Minibinder edits against an HTH luxR-type domain-containing protein

A phenylalanine in the last helix of the target, an HTH luxR-type domain-containing protein, lay against both helices of the 65-residue starting minibinder. All structures and binding changes described here were predicted by computation, and none was observed in an experiment.

Target sequence: MITDKDFEDFLDNDQKAFKKVFETYQHVLMYYVVEATQNESTAEEIVQEAFVQLFLQKDKLSTPEQIYPFLFTVVKRQTISTYRRKMSSKRYMDELGALWSEAEHTVLERIAGAEIQEAFDRSVNELPLRQKQVFLLSRLENKSYQEIADHLGVSKNTVKNQLISATKIIKLKLARFQNLILSFFLFFL

Starting binder sequence: MSKKKEKEIEELLEKLRELAKKIIELFNKILASDDDDDNNEVWTEFFKKAREFFETLRKYMKKKQ

The two are predicted to dock like this:
């Protein structure tokens, strides 16, 4: 994912930060635009234009979590525009509407959902081993401090301190993706 | 698409909506809490609902194939 430092560097026109932003999102956007257009060359043009628009408008973004929604909005708009230019018949316009509705649900449900699920998984997996063990047993398996202490062969105080440390780290990581997380779930309302 | 299939898809979407509403509520509670706050039940419920959401989402995606 894009760190606050990466985002600051990206706003400052750092080429390394731009490359990281591109590599983070390029493949997932290509996957869905290719599926929507059935044309890899057209999809490359659409995705590349979305990154050009991101670069030109990046100063309007406040957090790194706004990057993906911005890119998705641009590729969706460009994909629809491309079909309209190539297809003028009523039948093709109806098929385009159905295809894009499917692609929009697919992108939001599979790609954004996968990224949200991966953000949850990474926030836990990146913890130091003992903190990860304590967090998983407590937060996901709902074990008491005593049950965890017995399982790991440590004191209850060690469990409590490790859990506080793990919770702090995970809360900070999830807060970085606050806008993406909220936007994703708000889409379903 | 059959009427039965459409009904099943709509039931899955309704479940996703209810889960999303709960997840947003729980996530906002997590973000508002202090770092040392003992919110085990909020955290447990948040991850439980998130897992249930993604499981339901996978079922929904499979049904639409």
């Amino acid at each position: 994912m894009i760190t606050d430092k990466d985002f600051e560097d990206f706003l400052d026109n750092d080429q390394k930060a731009f490359k990281k932003v591109f590599e983070t999102y390029q493949h997932v956007l290509m996957y869905y635009v290719v599926e929507a257009t059935q044309n890899e060359s057209t999809a490359e043009e659409i995705v590349q234009e979305a990154f050009v628009q991101l670069f030109l408008q990046k100063d309007k973004l406040s957090t790194p979590e706004q990057i993906y929604p911005f890119l998705f909005t641009v590729v969706k708009r460009q994909t629809i525009s491309t079909y309209r230019r190539k297809m003028s018949s009523k039948r093709y316009m109806d098929e385009l509407g159905a295809l894009w509705s499917e692609a929009e649900h697919t992108v939001l449900e599979r790609i954004a959902g996968a990224e949200i699920q991966e953000a949850f998984d990474r926030s836990v997996n990146e913890l130091p081993l003992r903190q990860k063990q304590v967090f998983l047993l407590s937060r996901l398996e709902n074990k008491s401090y005593q049950e965890i202490a017995d399982h790991l062969g440590v004191s209850k105080n060690t469990v409590k301190n490790q859990l506080i440390s793990a919770t702090k780290i995970i809360k900070l990581k999830l807060a970085r993706f606050q806008n993406l997380i909220l936007s994703f779930f708000l889409f379903f309302l | 698409m059959s009427k039965k299939k459409e009904k099943e898809i709509e039931e899955l979407l309704e479940k996703l909506r209810e889960l999303a509403k709960k997840i947003i509520e729980l996530f906002n509670k997590i973000l508002a809490s202090d770092d040392d706050d003992d919110n085990n039940e909020v955290w447990t419920e948040f991850f439980k609902k998130a897992r249930e959401f993604f499981e339901t989402l996978r079922k929904y995606m499979k049904k639409k194939q």

That phenylalanine was target Phe185. Every edit was made in the binder, and each mutant was compared with the parent, meaning the best design up to that point. Edits were carried forward only where stated.

1. Mutant p.Ala20Ile with p.Leu57Lys showed greatly diminished predicted binding. In the parent, Ala20 of helix 1 rested on target Phe185, and Leu57 of helix 2 on target Phe188. The mutant could not be placed reliably on the target. Crowding at position 20 or a charge beside an aromatic ring could have been responsible.

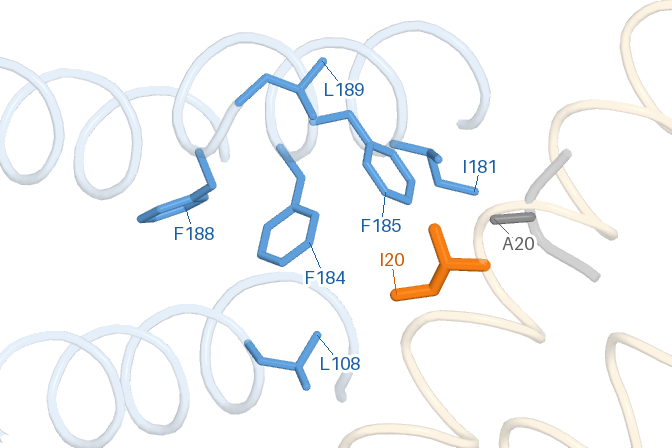
The p.Ala20Ile edit, with the old side chain in gray, the new one in orange, and target residues including Phe184, Phe185 and Phe188 in blue. Here and below, any dashes link polar atoms that lie close in one sampled model; some don't hold up in repeat predictions, and the text doesn't count them.

2. When p.Leu16Tyr and p.Asp38Val were introduced, the prediction was looser binding. Tyr16 in helix 1 kept the leucine's contact with target Phe188, but binder Leu57 lost that ring, perhaps displaced by the larger tyrosine. Loop residue 38 stayed peripheral, grazing target Arg139 and Thr167 instead of Tyr145.

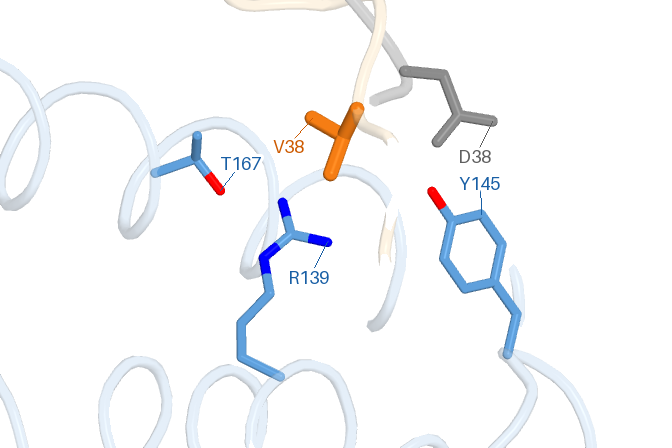
The p.Asp38Val edit with target Arg139, Tyr145 and Thr167.

3. For variant p.Asp38Ser with p.Phe53Tyr, computed affinity decreased sharply relative to the parent. Asp38 had only skimmed target Tyr145, whereas Phe53 in helix 2 had nestled among target Phe184, Phe185 and Phe188. No dependable bound structure emerged, so the cost of burying a hydroxyl among those rings was only a plausible explanation.

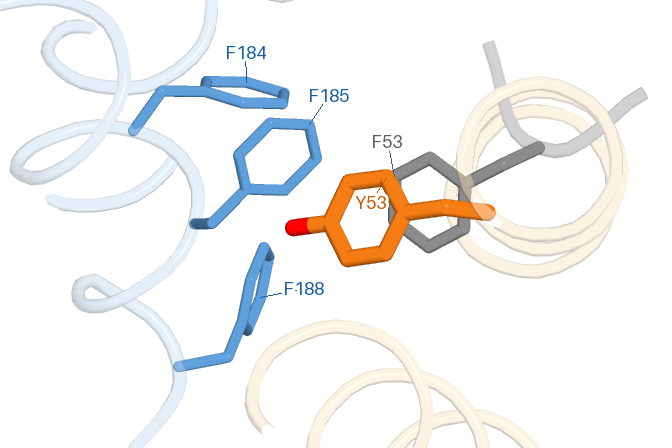
The p.Phe53Tyr edit with target Phe184, Phe185 and Phe188.

4. Carrying p.Arg51Tyr, the binder was predicted to bind the target about as before. Arg51 in helix 2 had brushed target Leu140, and the tyrosine hydrogen-bonded to target Asp121. Binder Thr44 engaged target Arg139 more fully, but binder Trp43 and Phe54 lost some packing, so gains and losses may have cancelled.

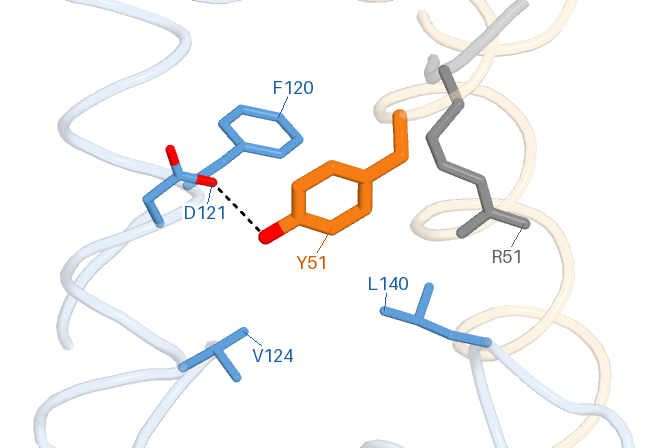
The p.Arg51Tyr edit with target Phe120, Asp121, Val124 and Leu140.

5. Mutant p.Phe46Lys with p.Tyr60Phe showed greatly diminished modelled binding. In helix 2, Phe46 had leaned on target Phe120, while Tyr60 had scarcely reached target His105. The mutant's placement was too uncertain to read contacts from. Trading a packed ring for a charge seemed the likelier cause, though the edits were not separated.

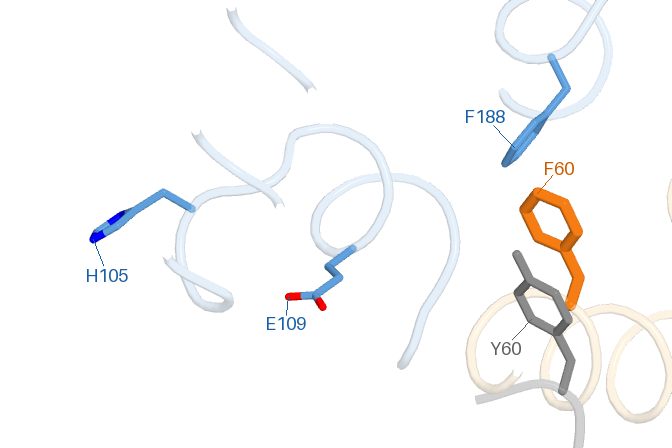
The p.Tyr60Phe edit with target His105, Glu109 and Phe188.

6. When p.Leu31Met was introduced, the prediction was tighter binding. Near the end of helix 1, Leu31 had contacted target Ala175 and Gln178. Methionine kept Ala175 and exchanged Gln178 for Lys171, while binder Trp43 lost target Leu174. The flexible, unbranched side chain may have fitted better along the lysine's hydrocarbon stem. This mutant became the parent.

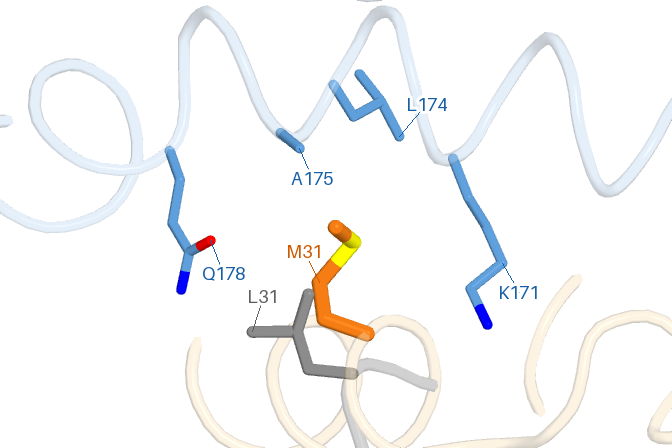
The p.Leu31Met edit with target Lys171, Leu174, Ala175 and Gln178.

7. For variant p.Ile24Ala, computed affinity decreased sharply relative to the parent. Ile24 in helix 1 had covered target Phe185, Leu186 and Leu189, but alanine hardly reached even Phe185. New polar contacts, including a salt bridge from binder Arg17 to target Glu104, apparently could not replace the lost hydrophobic packing.

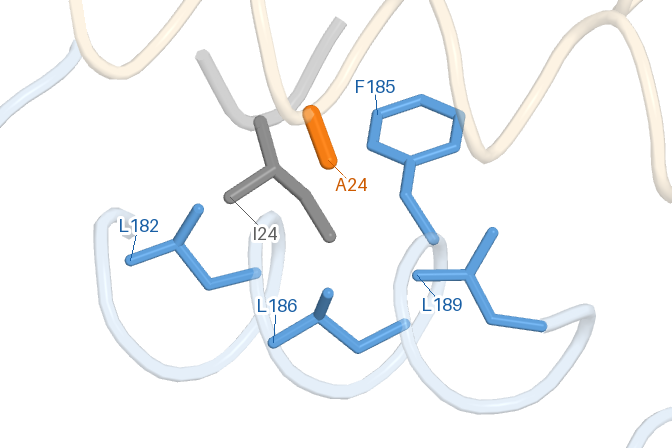
The p.Ile24Ala edit with target Leu182, Phe185, Leu186 and Leu189.

8. Carrying p.Phe47Tyr and p.Phe54Trp, the binder was predicted to bind the target less readily. In helix 2, Tyr47 kept target Phe135 and Leu140 but lost Val124. Trp54 kept most of its neighbours but lost target Phe120, and binder Leu57 left target Phe188. Either larger ring might have disturbed the seating of the helix.

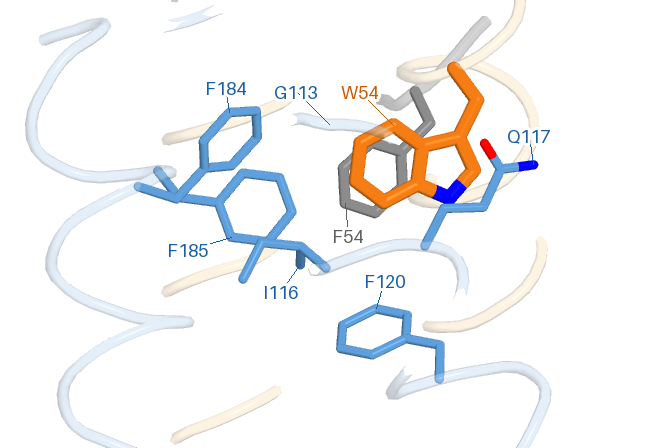
The p.Phe54Trp edit with target Gly113, Ile116, Gln117, Phe120, Phe184 and Phe185.

9. Mutant p.Phe46His with p.Phe47Met showed greatly diminished predicted binding. The binder shifted, and residue 46 moved from target Phe120 to Leu174 and Phe177. Met47 held target Phe135 and Leu140 but not Val124, and helix 1 contacts were rearranged too. The paired phenylalanines had probably helped fix the binder's position.

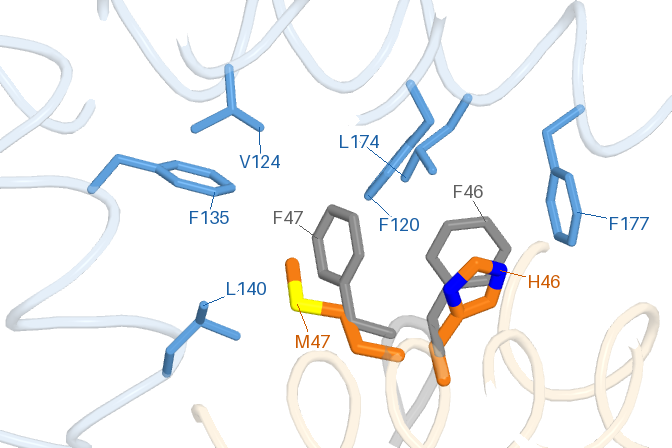
The p.Phe46His and p.Phe47Met edits with target Phe120, Phe135, Leu140, Leu174 and Phe177.

10. When p.Phe47Ile was introduced, the prediction was looser binding. Isoleucine kept target Leu140 but exchanged Val124 and Phe135 for Phe120 and Arg139. Binder Phe46, Ala50 and Phe54 all lost target Phe120. The shorter, branched side chain seemed to lack the ring's reach and to unsettle its neighbours.

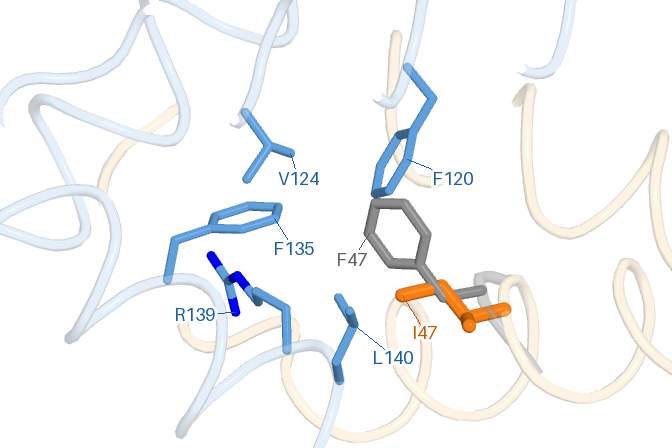
The p.Phe47Ile edit with target Phe120, Val124, Phe135, Arg139 and Leu140.

11. For variant p.Asp34Arg with p.Phe53Val, computed affinity decreased sharply relative to the parent. Loop residue 34 only grazed target Lys171 in either form. Val53 retained target Phe184 but lost Phe185 and Phe188, and helix 1 contacts changed. An underfilled aromatic cluster was the likely problem, although a positive charge near the lysine may have contributed.

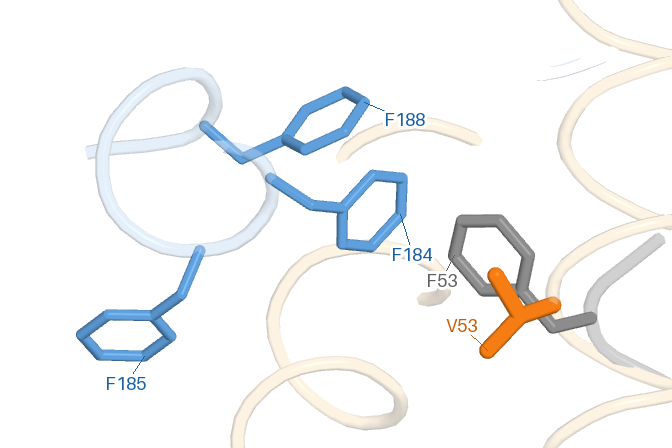
The p.Phe53Val edit with target Phe184, Phe185 and Phe188.

12. Carrying p.Thr44Val and p.Ala50Leu, the binder was predicted to bind the target more readily. In helix 2, Thr44 had hydrogen-bonded to the backbone of target Arg139. Val44 did so through its own backbone and lay against target Arg139 and Asn142. Leu50 kept alanine's contact with target Phe120 and also reached Phe185, though binder Phe54 lost Phe120. Fuller nonpolar packing at either position may have helped, and both edits passed into the parent.

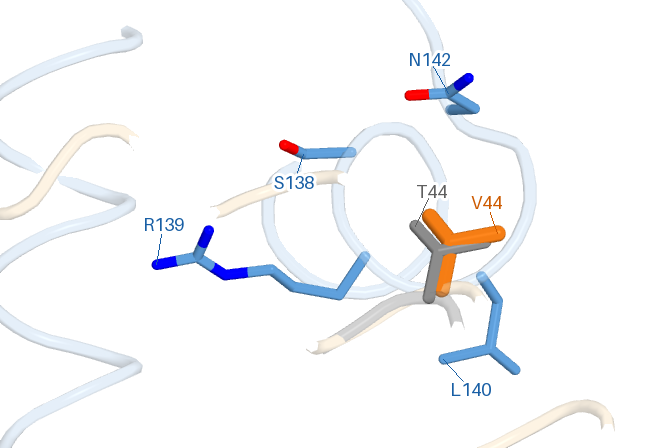
The p.Thr44Val edit with target Ser138, Arg139, Leu140 and Asn142.

13. Mutant p.Asp36Trp with p.Phe53Trp showed greatly diminished modelled binding. Loop residue 36 still met target Ile164, and residue 53 still met target Phe184, Phe185 and Phe188, so their own contacts did not explain the drop. Binder Phe54, however, lost target Phe184 and Phe185, suggesting crowding by the adjacent tryptophan.

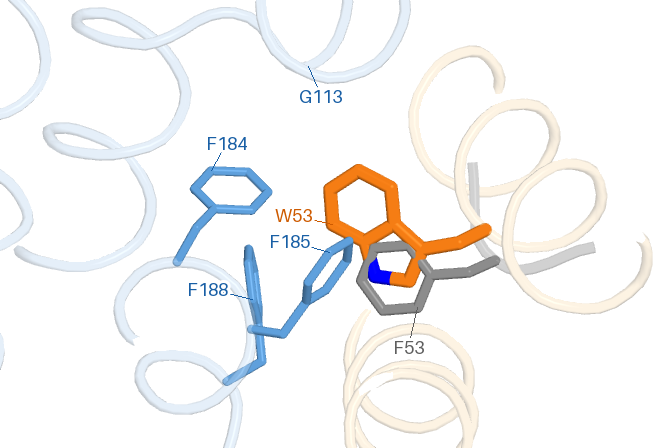
The p.Phe53Trp edit with target Gly113, Phe184, Phe185 and Phe188.

14. When p.Asn28Leu and p.Phe47Tyr were introduced, the prediction was tighter binding. Asn28 in helix 1 had only brushed target Leu182, whereas leucine settled against it. Tyr47 met target Phe135 and Leu140 just as phenylalanine had. The new leucine pairing was the more evident explanation, but neither edit was tried alone. Both passed into the parent.

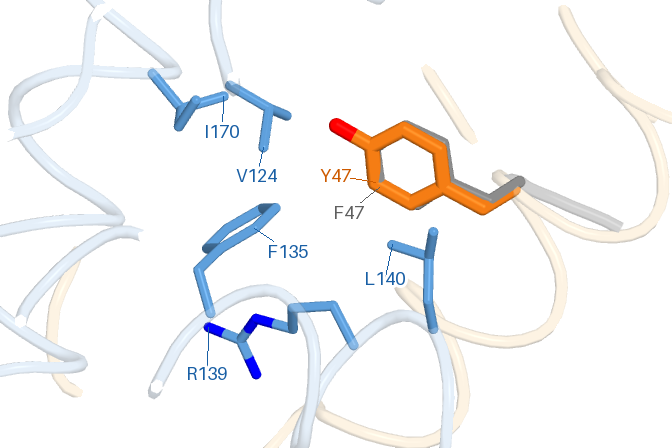
The p.Phe47Tyr edit with target Val124, Phe135, Arg139 and Leu140.

15. For variant p.Met31Asn with p.Leu50Trp, computed affinity decreased sharply relative to the parent. Short, polar Asn31 gave up target Lys171, Leu174 and Ala175 and merely skimmed Gln178. Trp50 added target Ile116 and Gln117 to Phe120 and Phe185. Lost packing at position 31, excess bulk at position 50, or both could have been responsible.

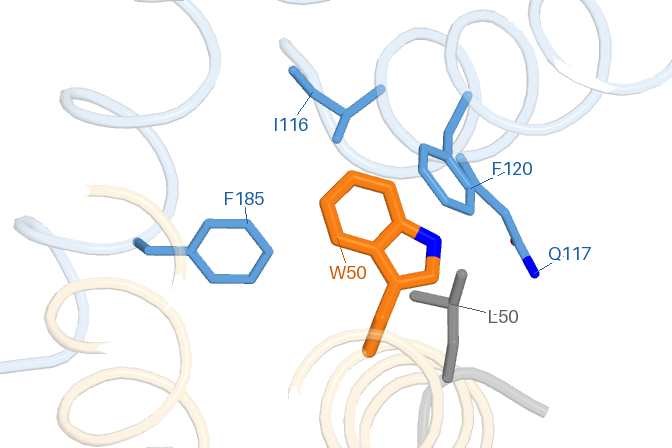
The p.Leu50Trp edit with target Ile116, Gln117, Phe120 and Phe185.

16. Carrying p.Asn40Gln and p.Tyr47Phe, the binder was predicted to bind the target about as before. Asn40 in helix 2 had hydrogen-bonded to target Ser138, Arg139 and Asn142, while glutamine bonded to Asn142 and the backbones of Ser138 and Lys143. Phe47 kept target Phe135 and Leu140 and added Arg139. Unless the edits offset each other, neither amide length nor the ring hydroxyl mattered much.

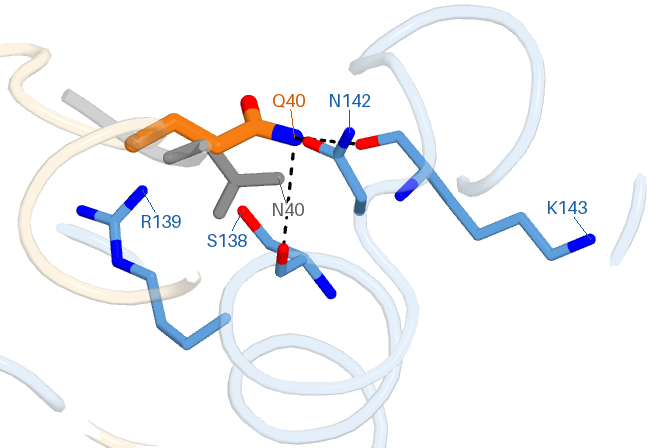
The p.Asn40Gln edit with target Ser138, Arg139, Asn142 and Lys143.

17. Mutant p.Arg17Met with p.Ile24Phe showed greatly diminished predicted binding. In helix 1, Arg17 had rested on target Leu189, but methionine made only glancing contact with it and Phe188. Phe24 kept target Leu182 and Leu186 but lost Phe185. The ring may have fitted the isoleucine's space poorly, although the loss at position 17 could also have counted.

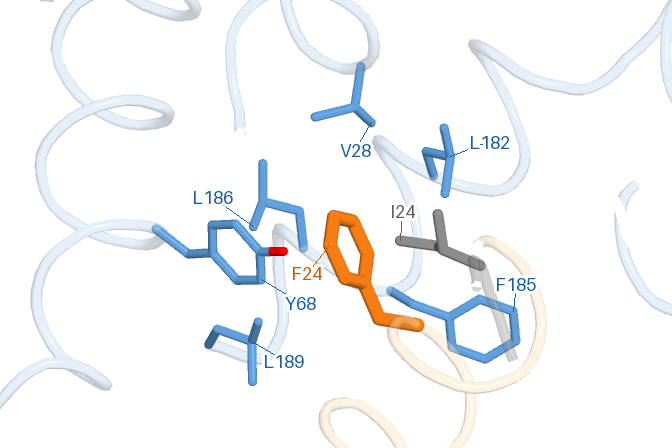
The p.Ile24Phe edit with target Leu182, Phe185, Leu186 and Leu189.

18. When p.Phe27Ile was introduced, the prediction was much looser binding. Phe27 in helix 1 had spanned target Leu174, Gln178, Ile181 and Leu182, whereas isoleucine met only Phe185. Binder Leu28 also lost target Leu182, and binder Met31 lost target Leu174. The broad ring appeared to seat this whole stretch of helix.

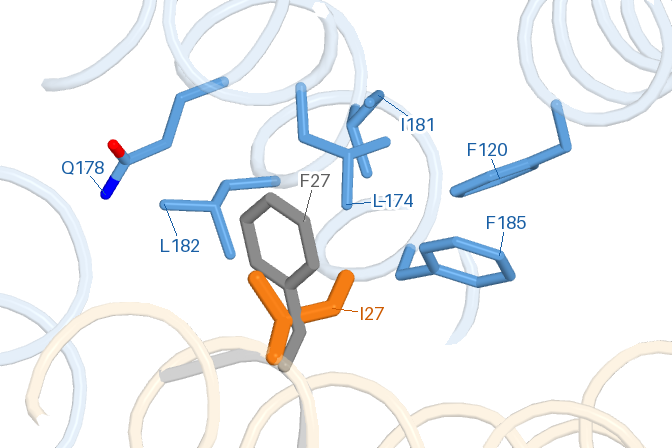
The p.Phe27Ile edit with target Leu174, Gln178, Ile181, Leu182 and Phe185.

The best design overall was mutant 14, which carried p.Asn28Leu, p.Leu31Met, p.Thr44Val, p.Phe47Tyr and p.Ala50Leu. Its predicted binding was far better than that of the starting binder, and its interface was modelled with confidence.

Final binder sequence: MSKKKEKEIEELLEKLRELAKKIIELFLKIMASDDDDDNNEVWVEFYKKLREFFETLRKYMKKKQ

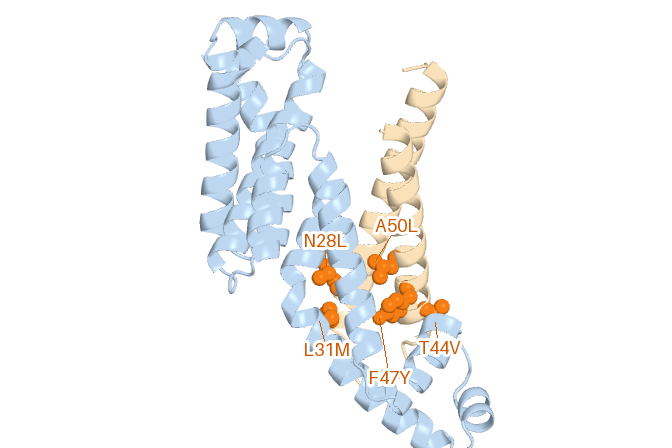
The whole final complex, with the target in pale blue, the binder in pale orange, and side chains that differ from the start as orange spheres.

The predictions favored closely fitted hydrophobic side chains along the target's last helix and around its Phe120. On binder helix 1, single edits supported an aromatic ring at position 27, isoleucine over alanine at 24, and methionine over leucine at 31. On helix 2, the favored arrangement kept phenylalanines at 46, 53 and 54, with phenylalanine or tyrosine at 47 facing target Phe135 and Leu140. Binder Leu28, Val44 and Leu50 added moderate nonpolar packing, though each was supported only as part of a pair of edits.

Beside this core, the best model placed binder Trp43 among target Phe135, Arg139, Ile170 and Lys171, and binder Asp35 in a salt bridge with that lysine, although neither was varied. An amide at binder position 40 supplied hydrogen bonds around target Ser138 and Asn142. The predictions argued against shrinking binder residue 24, 27 or 47. With the lesser certainty of paired edits, they also disfavored any tested replacement of binder Phe53, polar or charged side chains at 31, 46 or 57, added bulk at 16, 20 or 24, and tryptophan at 50 or 54.